The target is an NlpC/P60 domain-containing protein from the Patescibacteria group.

Target sequence: MIKNSQGSPMFRRLYVLENNQKRDILKNGELSCAYYVSSILKIFDLISQPHATVRSALGDMLKNGWRPTKNLKPGSILVWQEKKFSSGIIHKHLGFYLDQKKAISNDYKKGAPAIHHFTYGQTKTGRPKRKIVQILTHPIIK

Starting nanobody, numbered sequentially rather than by an antibody scheme: QVQLQESGGGLVQAGGSLRLSCAASGNVSSSGTFGWYRQAPGKEREFVAAIFPGSSTNYADSVKGRFTISRDNAKNTVYLQMNSLKPEDTAVYYCASRGTRYWGQGTQVTVSS

In silico complex, binder last:
Amino acid sequence: MIKNSQGSPMFRRLYVLENNQKRDILKNGELSCAYYVSSILKIFDLISQPHATVRSALGDMLKNGWRPTKNLKPGSILVWQEKKFSSGIIHKHLGFYLDQKKAISNDYKKGAPAIHHFTYGQTKTGRPKRKIVQILTHPIIK
Amino acid sequence: QVQLQESGGGLVQAGGSLRLSCAASGNVSSSGTFGWYRQAPGKEREFVAAIFPGSSTNYADSVKGRFTISRDNAKNTVYLQMNSLKPEDTAVYYCASRGTRYWGQGTQVTVSS
Repeated sequence: MIKNSQGSPMFRRLYVLENNQKRDILKNGELSCAYYVSSILKIFDLISQPHATVRSALGDMLKNGWRPTKNLKPGSILVWQEKKFSSGIIHKHLGFYLDQKKAISNDYKKGAPAIHHFTYGQTKTGRPKRKIVQILTHPIIK
Repeated sequence: QVQLQESGGGLVQAGGSLRLSCAASGNVSSSGTFGWYRQAPGKEREFVAAIFPGSSTNYADSVKGRFTISRDNAKNTVYLQMNSLKPEDTAVYYCASRGTRYWGQGTQVTVSS
């Protein structure tokens, strides 16, 4: 249902349009992740509109019945911890849980959604390389 | 202004059938995402069934194989066909659009044994 959005022409065109402002290239990661997730949710009519930021997307999700949970299931929304980029910009990240410890989210280096391990792998001590700080579900996706 | 109006509830014997309707009006199209929810006395509202754009569906385990969600876009209406009804299905049934953003007023379904 949700996982087949990888490489959408619409999302790639949004990246091209955003590159008109060279200063904002380093922000495209968070912007792209929020647009990716919220655009998919809009296609499934589970959000009011697409959003450019993680904060606005989460607010709209809550208004439309998305709720925090401890349980992972296909279609859950994943919120990863903030990460400092080389530009000094700090962003949370959004994506979807697929299954088998895999997630899909926008990869700013590739300019497209990519499937990856849901914590971006583990450290030598078995800890997540990037923490999931919130999981959201909707009763409709059960 | 969005309005959702449920109809088709009533009293029915166990093993019987009912068909609920949810008429949508205003800026809400039946081609969007709709859900049916139900609330029994003293219980929390629970998910029953959903239909998505492109007409894929999802059902609660307790109703799979007995209930069918569908729509007729020409009438801007969503349906819940309920077969093999059980006393446990007794509840007020609510239609909701865009997940749980907009709600109807509900229609009572009572299943007697």

Nothing here is measured in the lab; structures and outcomes alike are computed predictions.

Round 1 makes two replacements in the nanobody, Tyr59Phe in CDR2 and Arg98Gln in CDR3, and the result ranks worse. Arg98 lies against the target's Asp45, Leu46, Ile47, Ser48 and Asn64, whereas the shorter, neutral glutamine leaves that patch for the target's Ile140. Position 59 only grazes the target's Lys142 with either ring, so losing the arginine is the likelier cause. The starting design remains the template, meaning the best design so far, on which each round builds.

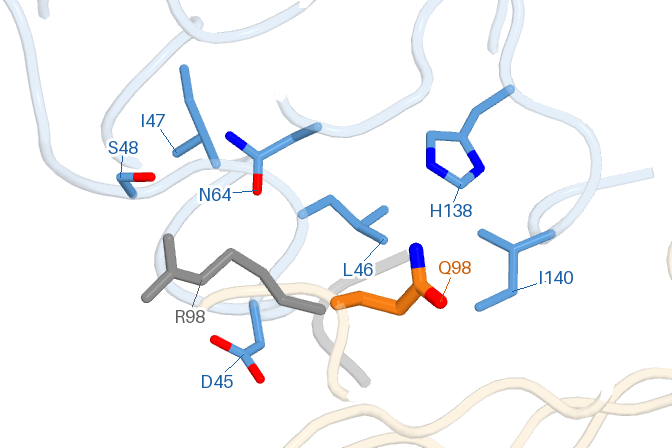
Arg98Gln, with the old side chain in gray, the new one in orange, and target residues including Asp45, Asn64 and Ile140 in blue. Each close-up shows one of several predicted models, with close polar atoms joined by dashes; some don't hold up in repeat predictions, and the text doesn't count them.

Round 2 pairs Arg98Phe with Gly99Ile in CDR3 and ranks far lower. The variant cannot be placed on the target with confidence, so its new contacts are unknown. In the template, Gly99 sits just within reach of the target's Asp45, Leu46, Asn64 and His138. A branched side chain may crowd that spot, and phenylalanine may suit the partly polar patch less well than arginine does.

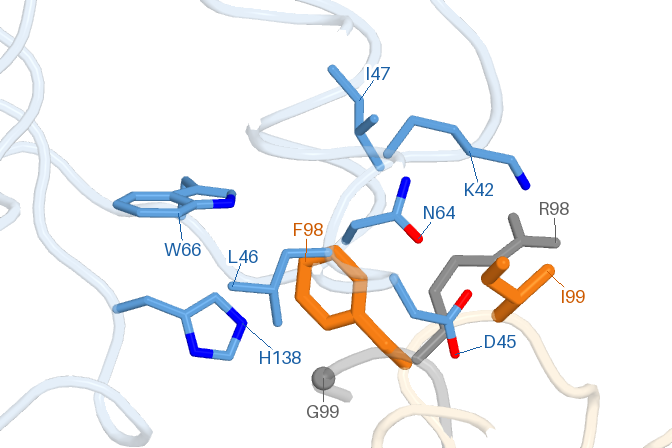
Arg98Phe and Gly99Ile laid onto the template's pose, with target residues including Asp45, Leu46, Asn64 and His138.

With Tyr59Glu and Arg98Thr, round 3 is far inferior by the score. No reliable binding pose emerges. Threonine is probably too short to span the target surface from Asp45 to Asn64 as Arg98 does, though the new negative charge at position 59 could also contribute.

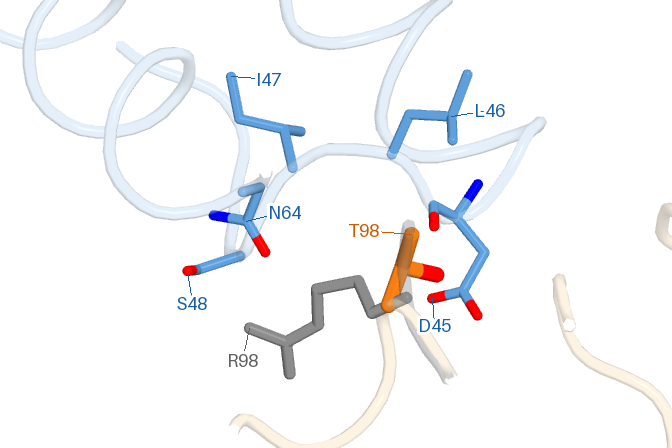
Arg98Thr overlaid on the template's pose beside the target's Asp45, Leu46, Ile47, Ser48 and Asn64.

Round 4 tries Thr33Val in CDR1 with Asn58Ser in CDR2, a combination predicted to be very harmful. Both original residues hydrogen-bond to the target's backbone, Thr33 at Phe44 and Asn58 at Ile140. Thr33 also rests against the target's Asp45 and bonds to it through its own backbone. Valine keeps threonine's shape without the hydroxyl, and serine has less reach than asparagine. Lost hydrogen bonds are therefore plausible, but the variant's placement is too uncertain to confirm this.

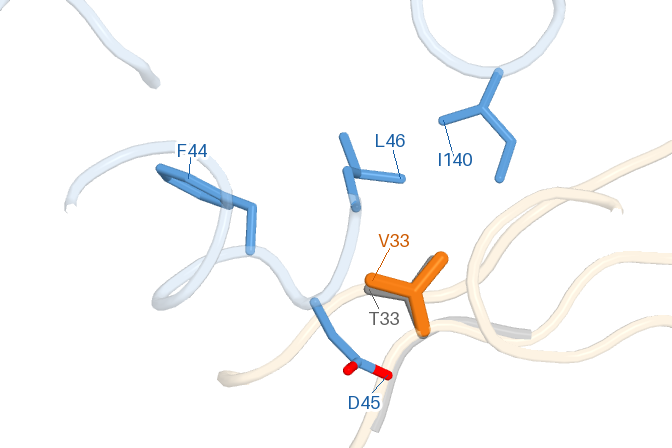
Thr33Val set on the template's pose, with the target's Phe44, Asp45, Leu46 and Ile140.

Gly32Pro in CDR1 and Asn58Ile make up round 5, which ranks far worse. Isoleucine has no polar side-chain group to take over Asn58's bond to the target's Ile140. Gly32 only brushes the target's Asp45, but proline could restrict the loop right beside the binder's Thr33. With no dependable model of the complex, either explanation is possible.

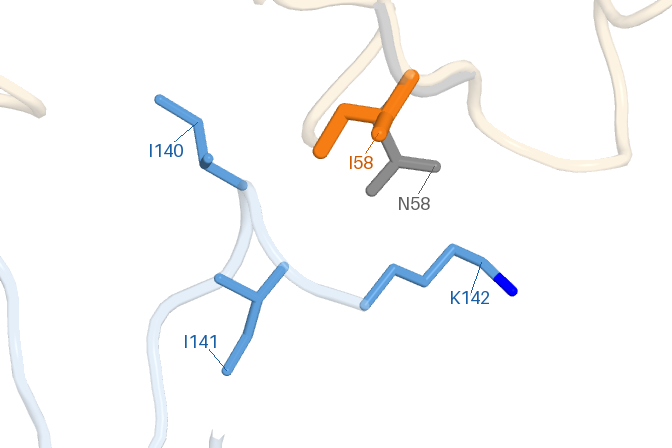
Asn58Ile superimposed on the template's pose near the target's Ile140, Ile141 and Lys142.

Round 6 puts Ala50Asn and Ser56Lys into CDR2, and this variant is predicted to bind much more weakly. Ala50 sets its methyl group against the target's Ile140, while Ser56 has no consistent partner. The variant finds no convincing pose. I suspect the larger, polar asparagine fits poorly against isoleucine, but the lysine cannot be ruled out.

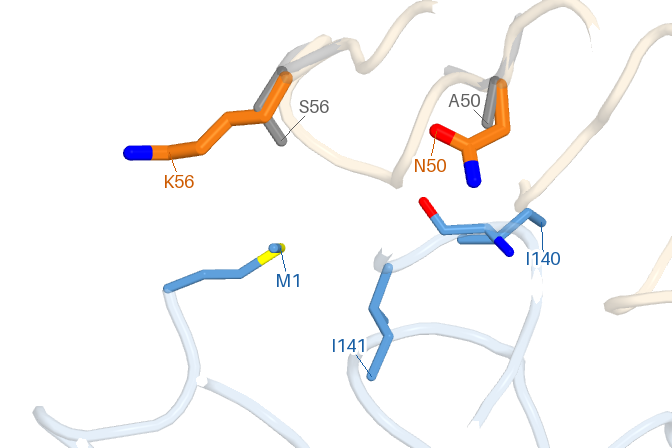
Ala50Asn and Ser56Lys laid onto the template's pose, with the target's Met1, Ile140 and Ile141.

In round 7, Gly32Phe plus Ala50Arg ranks far lower. Two very small residues, one near the target's Asp45 and the other against its Ile140, become bulky at once. Crowding is a reasonable inference, although the new side chains cannot be located reliably.

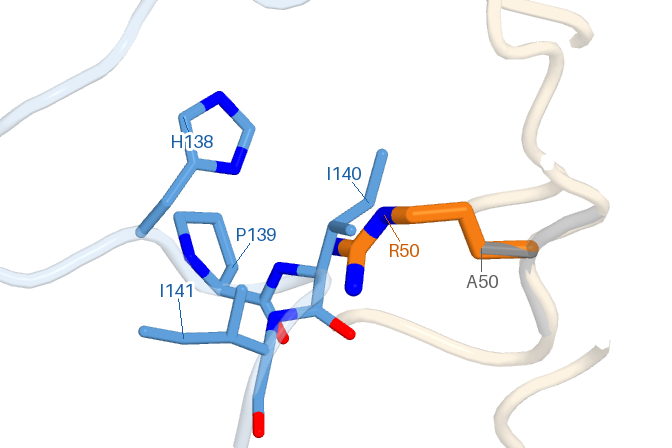
Ala50Arg overlaid on the template's pose alongside the target's His138, Pro139, Ile140 and Ile141.

Round 8 combines Tyr59Phe with Thr100Ser in CDR3, and it ranks better. Position 59 goes from a glancing contact with the target's Lys142 to a hydrogen bond made through the binder's backbone. Ser100 keeps threonine's faint contacts with the target's Asn64, Gly65 and His138. Because the new bond does not involve the ring, a small shift in seating may be responsible, and neither replacement can take sole credit. The result also strengthens the suspicion that Arg98Gln is the problem in round 1. Both replacements enter the template.

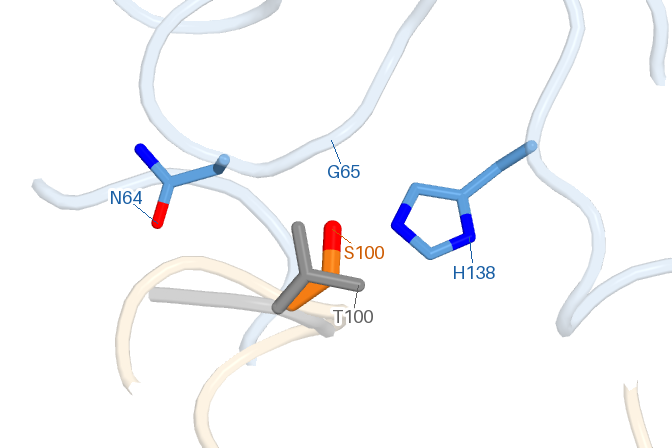
Thr100Ser with the target's Asn64, Gly65 and His138.

Round 9 makes the single CDR1 replacement Phe34Arg, which is predicted to be helpful. Phe34 has only a marginal contact with the target's Ile140, and Arg34 has no lasting contact with the target at all, so the contacts do not explain the gain. The template now carries Arg34 along with Phe59 and Ser100.

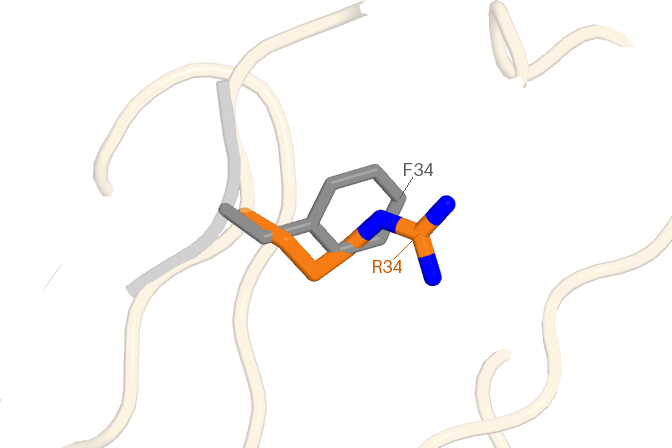
Phe34Arg with the earlier binder laid onto the new pose and no target residue near enough to draw.

Phe52Gly in CDR2, round 10, ranks far worse than this template. The Phe52 ring lies against the target's Phe44 and Ile140, linking two hydrophobic residues that are distant in sequence. Glycine removes that ring entirely, which probably explains why the variant has no well-defined place on the target.

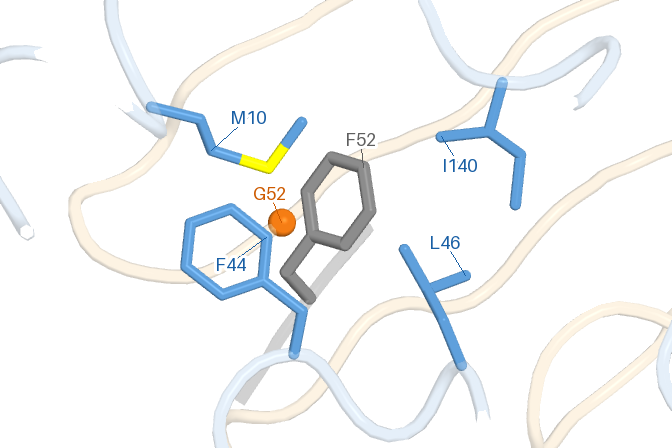
Phe52Gly with the target's Met10, Phe44, Leu46 and Ile140.

Round 11 tests Thr57Ile in CDR2, and the ranking is essentially unchanged. Thr57 has no regular contact with the target, and isoleucine just skims its Pro9. The binder's Phe52 and Asn58 also settle against that proline, but these extra contacts bring no clear benefit. The template keeps Thr57.

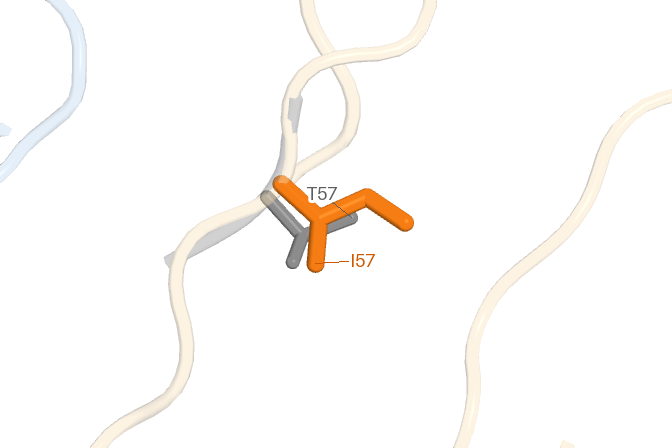
Thr57Ile, with no target residue close enough to be drawn.

Round 12 brings Phe52Ser, and binding is predicted to be much weaker. A small hydroxyl side chain is a poor substitute for a ring against the target's Phe44 and Ile140, and no trustworthy pose results. Together with the glycine variant, this suggests that position 52 needs a sizeable hydrophobic surface.

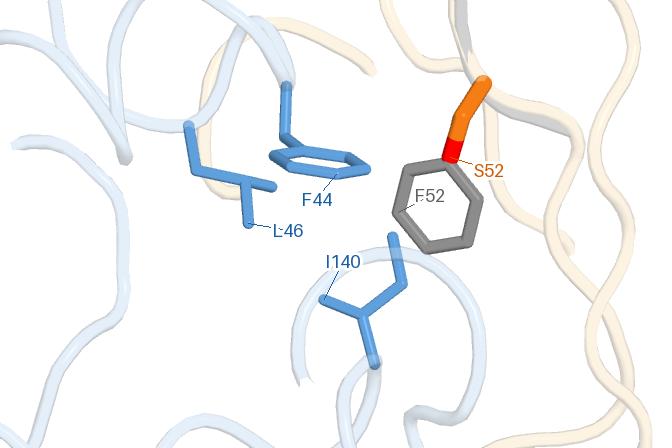
Phe52Ser placed on the template's pose, with the target's Phe44, Leu46 and Ile140.

Pro53Tyr in CDR2 and Gly99Met leave round 13 far inferior by the score. In the template, Pro53 nestles against the target's Phe44 and Asp45, and Gly99 lightly touches its Asp45, Leu46, His138 and Ile140. Both replacements add bulk and change backbone preferences, so either could distort a loop. The modelled complex is too uncertain to say which.

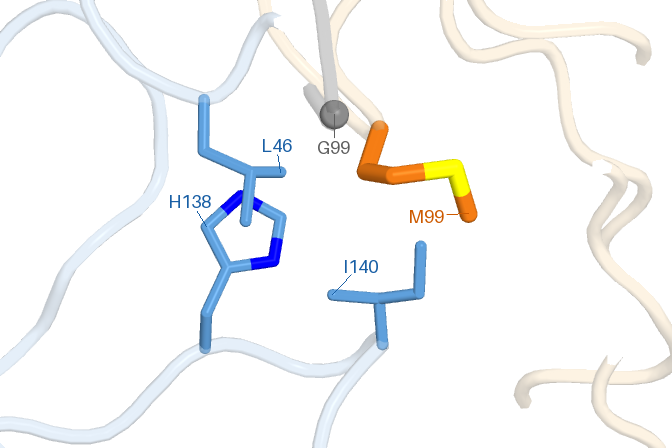
Gly99Met with the target's Leu46, His138 and Ile140.

Round 14 joins Ser56Phe to Arg101Ser in CDR3 and ranks far lower. Phe56 gains contact with the target's Pro9, as does the binder's Phe52. However, Arg101 lies along the target's Lys63 and Asn64, and serine trades this for a slight touch on its Arg67. The binder's Arg98 also ends up near the target's Lys42, bringing like charges together. The lost packing and possible repulsion may outweigh the gains, though the two replacements are not tested separately.

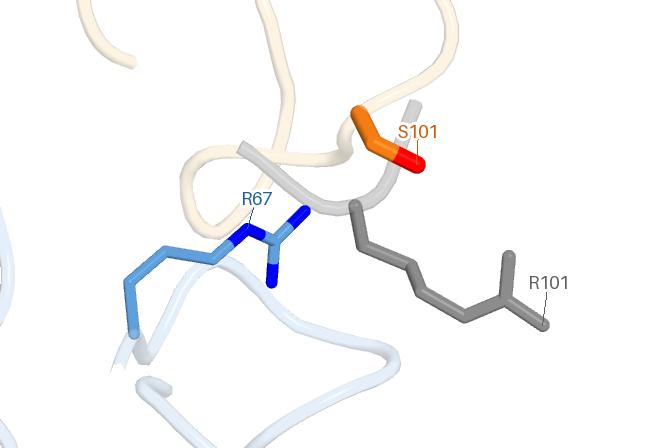
Arg101Ser with the target's Arg67, the earlier binder laid onto the new pose.

Ala50Trp, in round 15, is predicted to be very harmful. A large indole takes the place of the methyl group against the target's Ile140, and the binder no longer has a credible pose. Limited room at position 50 would account for this result and fits the asparagine and arginine variants too.

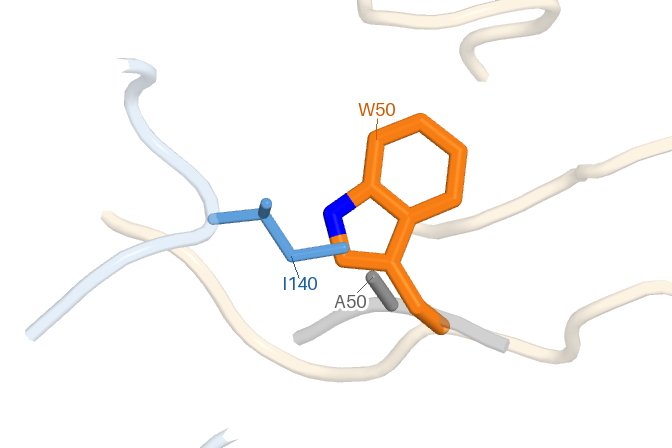
Ala50Trp with the target's Ile140.

The best design overall is the round 9 template, carrying Phe34Arg, Tyr59Phe and Thr100Ser. It ranks far better than the start, and its interface is predicted with moderate confidence.

Final sequence: QVQLQESGGGLVQAGGSLRLSCAASGNVSSSGTRGWYRQAPGKEREFVAAIFPGSSTNFADSVKGRFTISRDNAKNTVYLQMNSLKPEDTAVYYCASRGSRYWGQGTQVTVSS

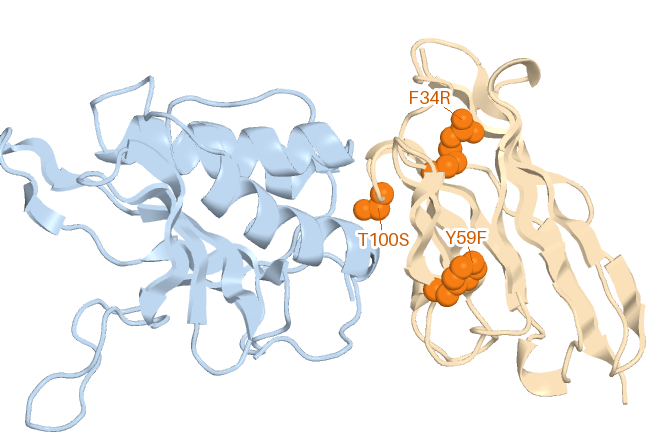
The whole final complex, with the target in pale blue, the binder in pale orange, and side chains that differ from the start as orange spheres.

For this target, the predictions favor a closely fitting hydrophobic surface over its Phe44, Pro139 and Ile140. The binder supplies this with aromatic rings at framework Phe47 (never varied here) and at Phe52, a small Ala50, and a compact Pro53. Alongside them, polar Thr33 and Asn58 hydrogen-bond to the target's backbone. The long side chains of Arg98 and Arg101 cover the target's loop from Asp45 to Ser48 and its helical Lys63 and Asn64. The evidence is most direct for positions 50 and 52, since the other contact residues that vary do so only in pairs.

The predictions also favor keeping Arg34 and the Phe59 and Ser100 pair, all outside the main contacts. They argue against shrinking Phe52 or enlarging Ala50 and, less directly, against replacing Arg98 or Arg101, disturbing the hydrogen bonds of Thr33 and Asn58, or adding bulk at Gly32, Pro53 or Gly99.